# Designing a nanobody against a Burkholderiales N-acetyltransferase

The target is an N-acetyltransferase from Burkholderiales.

Target sequence: MEVTDNPQRQQFELRLDGQVAAIAQYRLQGDTIYFTHTEVQPGHEGQGLGSKIAKGALDNVKGRNLQVVAQCEFIAGYIAKHPEYGALLVK

Starting nanobody (VHH), numbered sequentially along the chain: DVQLQESGGGLVQAGGSLRLSCAASGSILSFLIKGWWRQAPGKEREFVARISISGNTELADSVKGRFTISIDSAENTLALQMNRLKPEDTAVYYCFAIDEHLYWGQGTQVTVSS

Co-folded model of the target and the binder:
Amino acid sequence: MEVTDNPQRQQFELRLDGQVAAIAQYRLQGDTIYFTHTEVQPGHEGQGLGSKIAKGALDNVKGRNLQVVAQCEFIAGYIAKHPEYGALLVK
Amino acid sequence: DVQLQESGGGLVQAGGSLRLSCAASGSILSFLIKGWWRQAPGKEREFVARISISGNTELADSVKGRFTISIDSAENTLALQMNRLKPEDTAVYYCFAIDEHLYWGQGTQVTVSS
């Protein structure tokens, strides 16, 4: 399972068996990434994919030294459970 | 800026109950996520519970069935009802809230004696 950035669609994607199973949509402005919507695709619910896409997206953002604005509950909820990512939130 | 202030901590016997409250300087309802963390001496902070702007809740496995998170909109407070307390629940409890920023309270001590 791999989380990859798709800048043409402005979203992170998690693929399962070659198919996109979860996405984390964003808008990038300068050094700030705004996470706007996260979803697990139909038929893939109940497998922890929301947590996996959130982790993969935030790890990618951390490696790029971007600041985060969490505009969706998935990303904000993940940060609530993993406060080590709180340092990424815009001050 | 947003300020969070916890209250309701104290000393309680094992098996007892305690209710924590968190007052916010702004509207508690407006945060995407708000909740509670705790930190016992010598341990890392541990997630306890959260409630989202849409009303969805999540509790840590260690407290499910014993703790309840809620919002009192009339009092503009976030609450944590803690039942069947165990010595392992002894910690400083912190209120947190997330919108575009992460806010923490100063913490309130909960001590559960055997």

All structures and binding effects described here are computed predictions, and none come from measurements.

## Round 1: I33V

I33V probably improves binding. In the binder's CDR1, Ile33 rests against Ala76 and Gly77 of a target helix, and valine keeps both contacts with one carbon fewer. In CDR3, the binder's Glu100 gains a backbone-to-backbone hydrogen bond with target Ala70 and a hydrogen bond to target Gln71. The smaller side chain may let the binder settle more closely on this flat patch of helix. The variant becomes the parent, the design on which later replacements are made and against which they are judged.

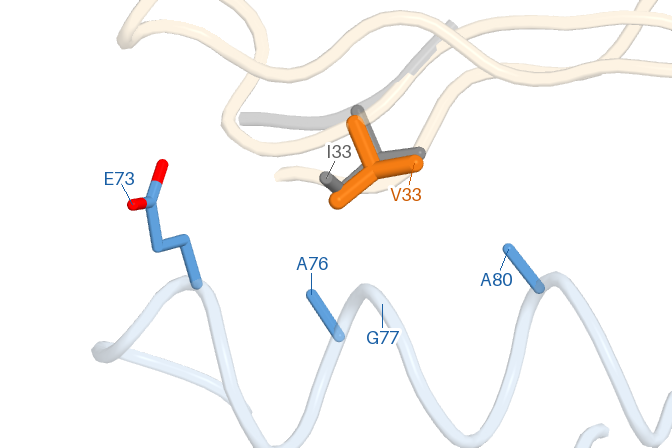
I33V beside target Glu73, Ala76, Gly77 and Ala80, with the old side chain in gray, the new one in orange and target residues in blue. In every panel, a dashed line is a polar contact in that particular model; only those that persist from model to model count as bonds in the text.

## Round 2: I98V/D99F

For I98V/D99F, the predicted outcome is essentially no change in affinity. In CDR3, Ile98 touches target Ala76, Ile79 and Ala80, whereas valine reaches only the two alanines. Phe99, like the aspartate before it, only grazes target Ala70. The binder's Glu100 loses its hold on target Gln71, while Trp37 gains packing on target Lys81, and Leu102 and Trp104 on target Pro83. These gains and losses may cancel. The parent is retained.

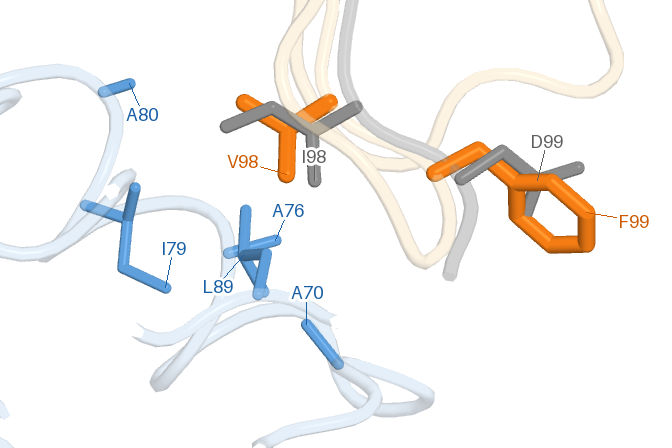
I98V/D99F with target Ala70, Ala76, Ile79, Ala80 and Leu89.

## Round 3: E58Q

With E58Q installed, the nanobody is expected to be an inferior binder. Glu58 in CDR2 lies against target Lys81 and forms a salt bridge with it. Glutamine has nearly the same shape and keeps the packing, but its neutral amide cannot supply the charge pair. The binder's Arg50 also loses contact with that lysine. The negative charge appears to matter here, and Glu58 stays.

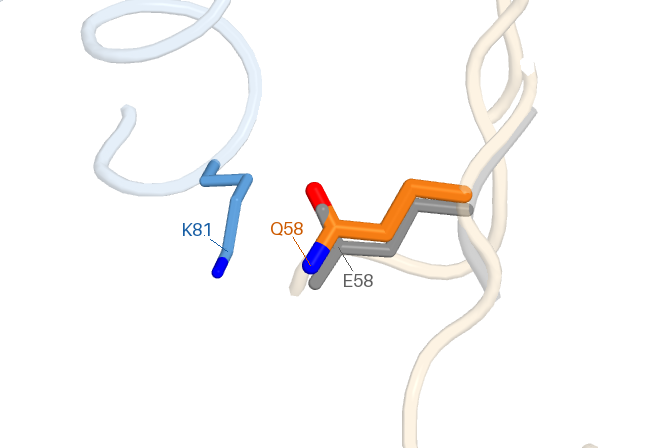
E58Q with target Lys81.

## Round 4: I53K

Versus the parent, I53K is predicted to bind better. Both isoleucine and lysine at this CDR2 position make only marginal contact with target Glu73, so the contacts do not explain the gain. A positive charge near the glutamate could offer some attraction at a distance, but no salt bridge appears. Lys53 is carried forward in the new parent.

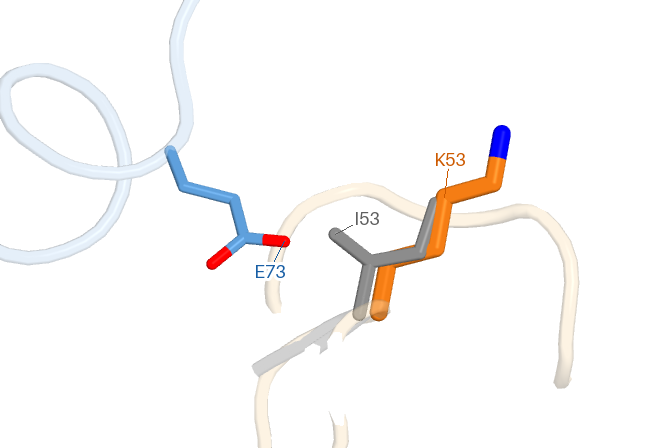
I53K with target Glu73.

## Round 5: V33P/S52T

V33P/S52T is far weaker than the parent in the prediction. In the parent, Val33 covers target Ala76 and Gly77, and Ser52 in CDR2 packs against target Glu73 and hydrogen-bonds to it. The variant cannot be placed reliably on the target, so its contacts are unknown. Proline restricts the backbone and removes an amide hydrogen, while threonine adds a methyl group beside a hydrogen-bonding hydroxyl. Either could be disruptive, and neither is kept.

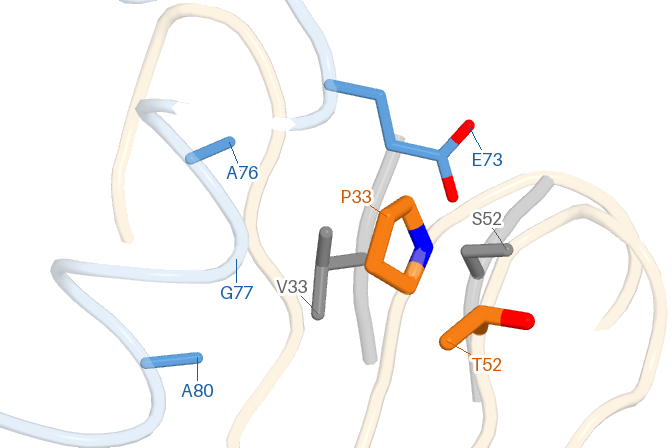
V33P/S52T with target Glu73, Ala76, Gly77 and Ala80.

## Round 6: E100K

As a result of E100K, predicted affinity decreases. The binder's Glu100 packs against target Val69 and Gln71 and hydrogen-bonds to Gln71 and the backbone of Ala70. Lysine lies against target Val69 and Val90 but makes neither hydrogen bond, and the binder's Ile98 and Leu102 lose contact with target Leu89. Reversing the charge seems to unsettle more of CDR3 than the one residue. The parent stands.

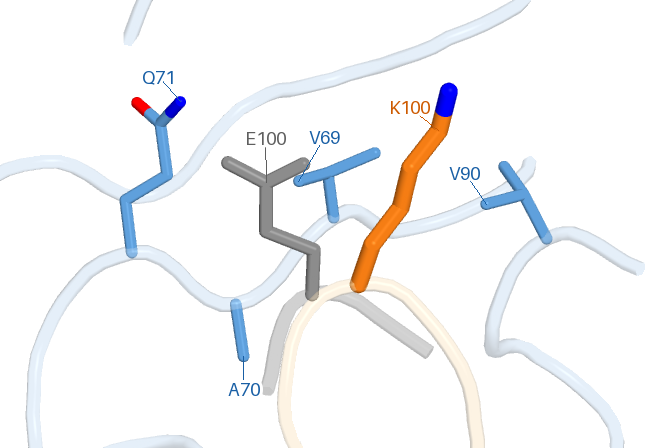
E100K with target Val69, Ala70, Gln71 and Val90.

## Round 7: L32V/H101G

L32V/H101G probably strengthens binding. In CDR1, Leu32 contacts target Gln71 and Ala76, and valine contacts Glu73 and Ala76. In CDR3, His101 hydrogen-bonds to the backbone of Val90 and Lys91 at the end of the target chain, whereas glycine only brushes target Leu89 and Lys91.

The binder's Glu100 now leaves target Val69 and pairs its own backbone with that of Val90 and Lys91. Its Trp37 gains packing on target Lys81, although Arg50 loses contact with that lysine and Ile98 with target Leu89. Glycine's flexibility may permit the new backbone pairing, but the gain cannot be assigned to either replacement alone. Both enter the new parent.

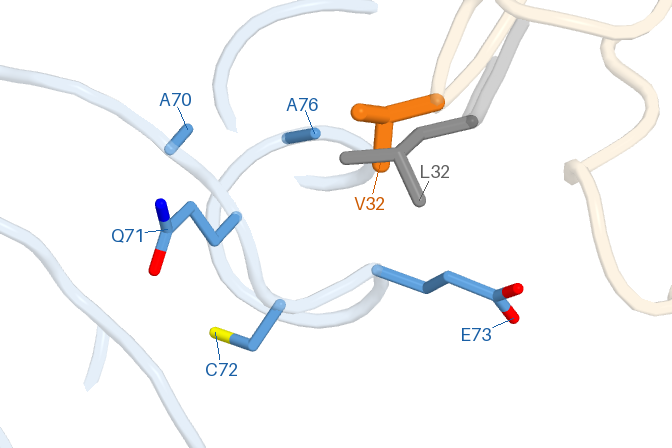
L32V with target Ala70, Gln71, Cys72, Glu73 and Ala76.

## Round 8: L102M

The predicted outcome of L102M is about the same affinity. Leu102 in CDR3 sits against target Pro83 and Gly86, and methionine keeps only the proline contact. A flexible hydrophobic side chain of similar size seems to be an adequate substitute. With no clear gain, the parent keeps Leu102.

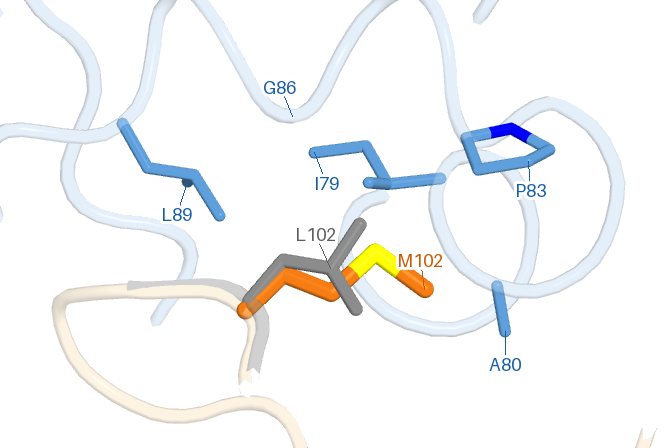
L102M with target Ile79, Ala80, Pro83, Gly86 and Leu89.

## Round 9: L102A

With L102A in place, the model yields a greatly inferior binder. Alanine reaches neither target Pro83 nor Gly86 and merely skims Leu89. The binder's Trp104 also comes off Pro83, and Glu100 loses its packing and backbone hydrogen bond with target Lys91. Taken with the methionine result, this suggests that hydrophobic bulk at position 102 supports the neighboring contacts as well as its own. The replacement is dropped.

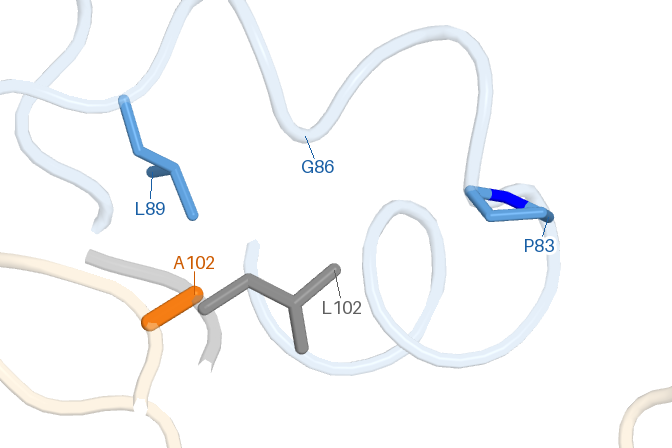
L102A with target Pro83, Gly86 and Leu89.

## Round 10: G101S

Compared with the parent, G101S is expected to bind worse. Serine makes a hydrogen bond to the backbone of target Val90 that glycine lacks. However, the binder's Glu100 loses its packing and backbone bond with target Lys91, and Leu102 loses contact with target Gly86. Even a small side chain may disturb the loop enough to cost more than its new bond contributes. Gly101 remains.

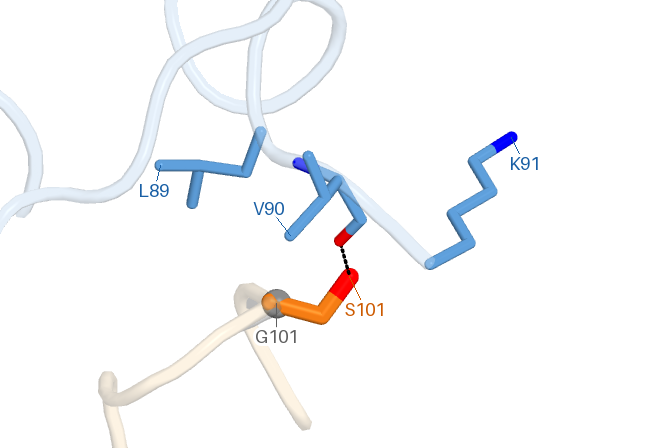
G101S with target Leu89, Val90 and Lys91.

## Round 11: G101F

Against the parent, G101F is computed to be much weaker. The phenylalanine ring lies on target Val90 and Lys91, making more direct contact than glycine does. Yet the binder's Glu100 loses both backbone hydrogen bonds to these residues, along with its packing on Lys91. The ring apparently displaces a more valuable interaction, and the parent is unchanged.

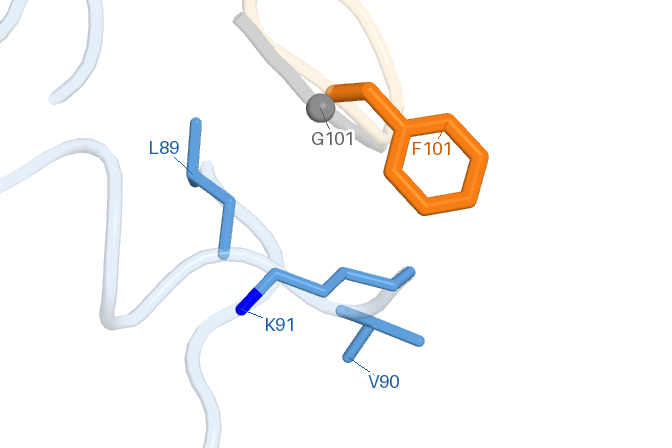
G101F with target Leu89, Val90 and Lys91.

## Round 12: V32I/G101S

With V32I/G101S, predicted affinity falls. Ile32 keeps valine's contacts with target Glu73 and Ala76 and adds Gln71 and Cys72. Ser101 rests against target Lys91, and the binder's Glu100 again loses its packing and backbone bond there. Since G101S alone is also unfavorable, the serine is the likelier cause, and the wider CDR1 contact does not make up for it. The pair is set aside.

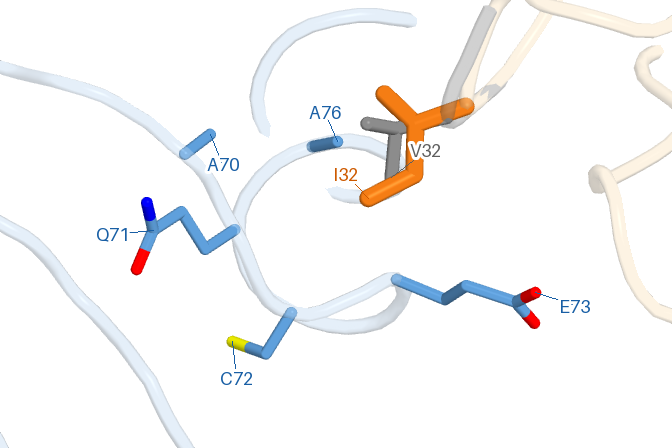
V32I with target Ala70, Gln71, Cys72, Glu73 and Ala76.

## Round 13: F96I/G101E

F96I/G101E probably impairs binding severely. At the base of CDR3, Ile96 preserves the contact that Phe96 makes with target Ala80. Glu101 packs on target Lys91 without forming a salt bridge, and the binder's Glu100 loses its backbone pairing with both Val90 and Lys91. This resembles the effect of G101F, although removing the ring at position 96 may also contribute. Neither replacement is adopted.

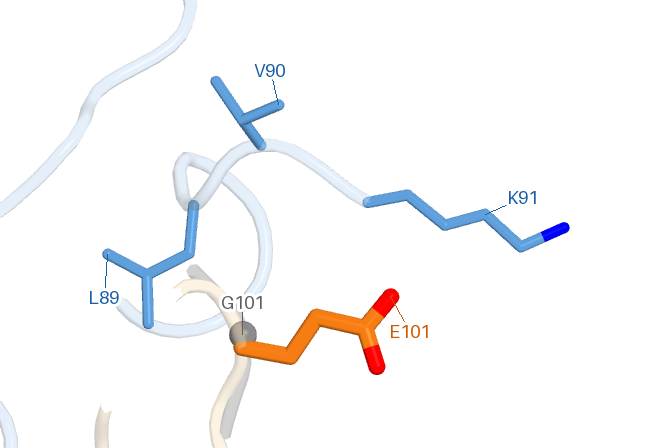
G101E with target Leu89, Val90 and Lys91.

## Round 14: S54D/E58Q

For S54D/E58Q, the prediction is a loss of affinity. Ser54 in CDR2 hydrogen-bonds to target Glu73 through both its backbone and its hydroxyl. Aspartate loses these bonds and brings one negative charge close to another, although the binder's Asn56 picks up a hydrogen bond to Glu73. Gln58 gives up the salt bridge and most of its contact with target Lys81. Repulsion from Asp54 is plausible, but E58Q is unfavorable by itself, so the aspartate's share is uncertain. The parent is retained.

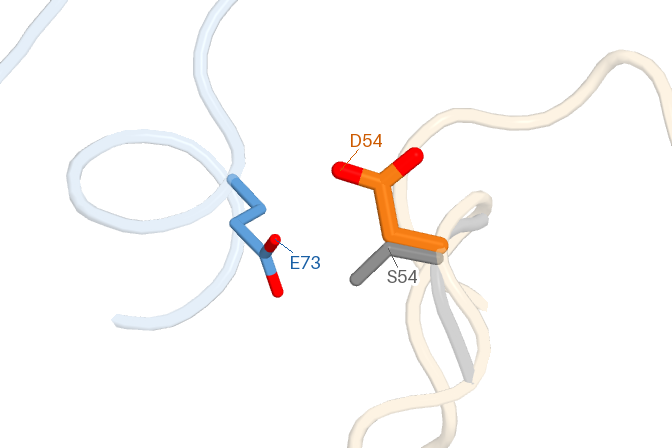
S54D with target Glu73.

## Round 15: L102N

With L102N installed, the binder is predicted to be far inferior. Asparagine abandons leucine's contacts with target Pro83 and Gly86. It instead hydrogen-bonds to the backbone of target Val68 and Leu89 and packs against Val69 and Leu89.

The whole binder shifts. Its Val32 and Val33 leave target Ala76, Val32 trades target Glu73 for Gln71, and Trp37 gains contact with target Gly86 and Leu89. Asparagine is close to leucine in size, so the result suggests that position 102 needs hydrophobic character as well as bulk. Leu102 stays.

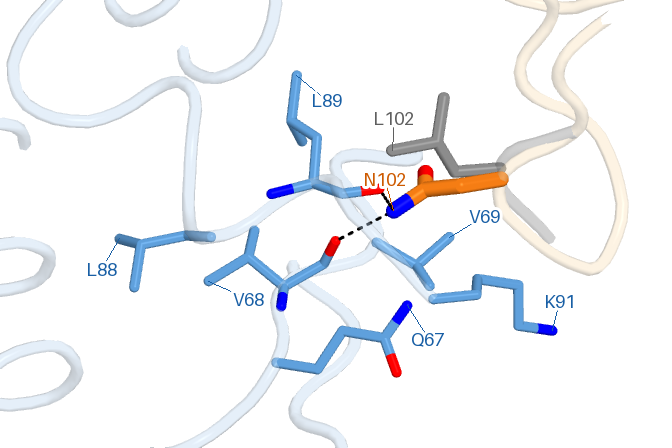
L102N, with the old binder laid onto the new pose, beside target Gln67, Val68, Val69, Leu88, Leu89 and Lys91.

## Round 16: E100Q/G101R

Relative to the parent, E100Q/G101R binds worse in the model. Gln100 touches target Val90 but lacks the backbone bonds that Glu100 makes with Val90 and Lys91. Arg101 lies against target Lys91, and the binder's Leu102 loses contact with target Gly86. Glutamine has the same backbone groups as glutamate, so the lost bonds probably reflect an altered loop position. That fits the other replacements of Gly101, though the changes in charge could also matter. The variant is not kept.

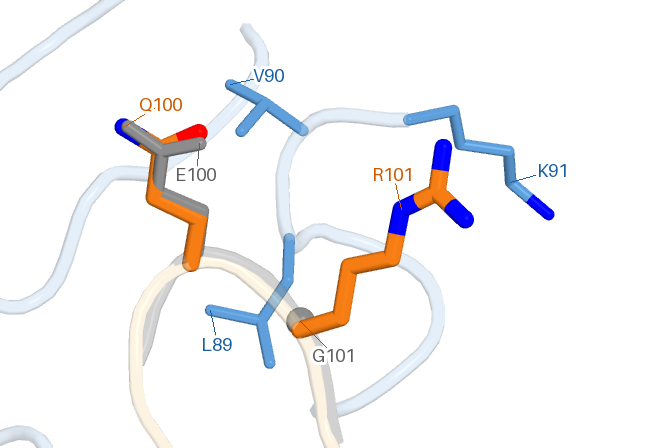
E100Q/G101R with target Leu89, Val90 and Lys91.

## Round 17: E58D/I98G

E58D/I98G is predicted to be far weaker than the parent. No dependable binding arrangement emerges, so the new contacts cannot be described. Aspartate keeps the charge of Glu58 but has less reach toward target Lys81. Glycine removes the entire side chain that covers target Ala76, Ile79 and Ala80. Losing that hydrophobic contact is a plausible cause, but the two effects cannot be separated. The parent stands.

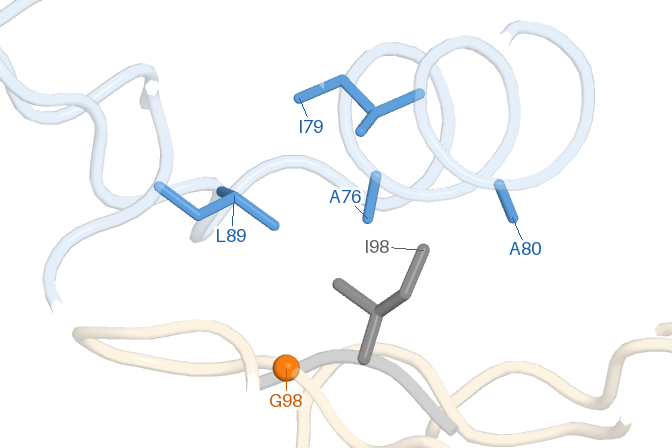
I98G with target Ala76, Ile79, Ala80 and Leu89.

## Round 18: N56Y/F96T

As a result of N56Y/F96T, computed affinity declines. Asn56 in CDR2 has only a glancing contact with target Glu73, and tyrosine finds no consistent partner. Threonine at position 96 loses phenylalanine's packing on target Ala80, while the binder's Arg50 regains contact with target Lys81. The smaller, more polar threonine may leave the helix less well covered, although tyrosine could share the responsibility. Both replacements are dropped.

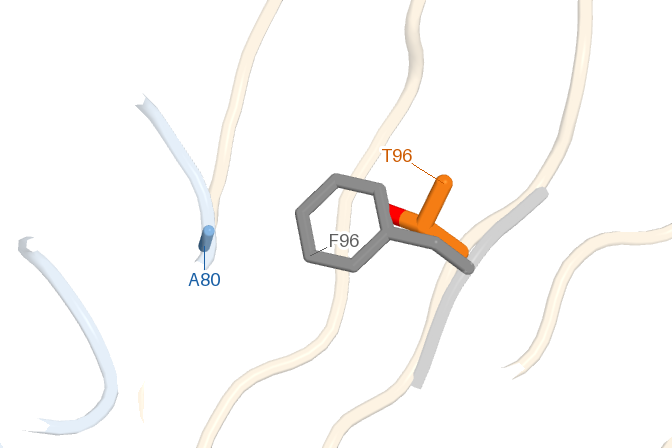
F96T with target Ala80.

## Round 19: V32I

V32I probably makes no real difference to binding. As in round 12, isoleucine adds target Gln71 and Cys72 to valine's contacts with Glu73 and Ala76. The extra carbon fits but brings no evident benefit, which supports attributing the earlier loss to G101S. The parent keeps Val32.

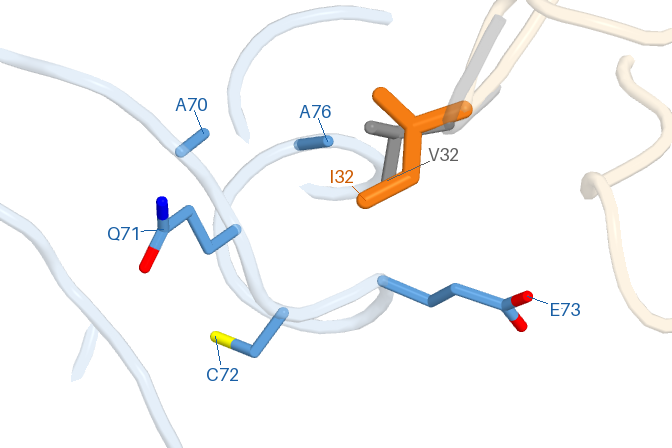
V32I with target Ala70, Gln71, Cys72, Glu73 and Ala76.

## The final design

The best design overall is the variant from round 7, which carries L32V/I33V/I53K/H101G. It is predicted to bind far better than the starting nanobody, and its interface is modelled with confidence.

Final sequence: DVQLQESGGGLVQAGGSLRLSCAASGSILSFVVKGWWRQAPGKEREFVARISKSGNTELADSVKGRFTISIDSAENTLALQMNRLKPEDTAVYYCFAIDEGLYWGQGTQVTVSS

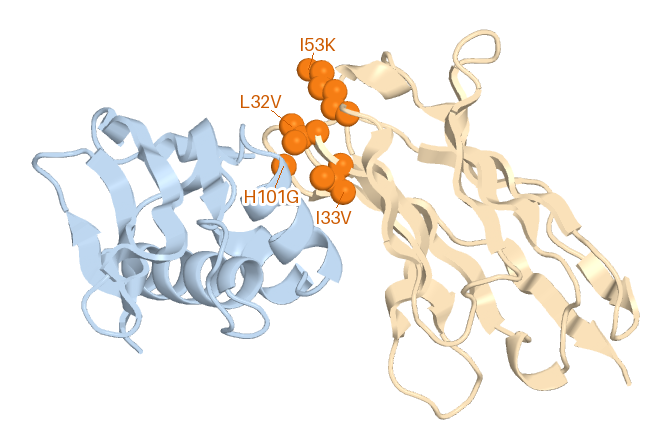
The whole final complex, with the target in pale blue, the binder in pale orange and side chains that differ from the start as orange spheres.

## What this target wants from a binder

The predictions favor hydrophobic coverage of the target's helical surface around Ala76, Gly77, Ile79 and Ala80. The binder provides it through Val32, Val33, Phe96 and Ile98. Valine is preferred to isoleucine at position 33, while either serves at 32. Binder position 102 favors a sizeable hydrophobic side chain, leucine or methionine, against target Pro83. The framework residues Trp37, Phe47 and Trp104 add packing around target Lys81 and Pro83, and Trp37 and the CDR2 residue Arg50 hydrogen-bond to the backbone of target Ala80 and Gly77, respectively. These last four binder residues remain untested by replacement.

Two charged target residues need complementary partners. Glu73 accepts hydrogen bonds from the binder's Ser52 and Ser54, and lysine is favored at position 53 between them, for reasons that remain uncertain. Lys81 is best matched by the binder's Glu58. At the end of the target chain, Val90 and Lys91 pair with the backbone of the binder's Glu100, an arrangement that appears to depend on glycine at position 101.

The predictions argue against a side chain at binder position 101, alanine or asparagine at 102, and glutamine at 58. Lysine at 100 is also unfavorable, though it is tested only before the loop rearranges. Proline at 33, threonine at 52, aspartate at 54, smaller residues at 96 and glycine at 98 call for caution, but each appears only alongside another replacement. Overall, the predictions favor preserving the hydrophobic packing, the salt bridge and the backbone pairing over adding side-chain contacts at their expense.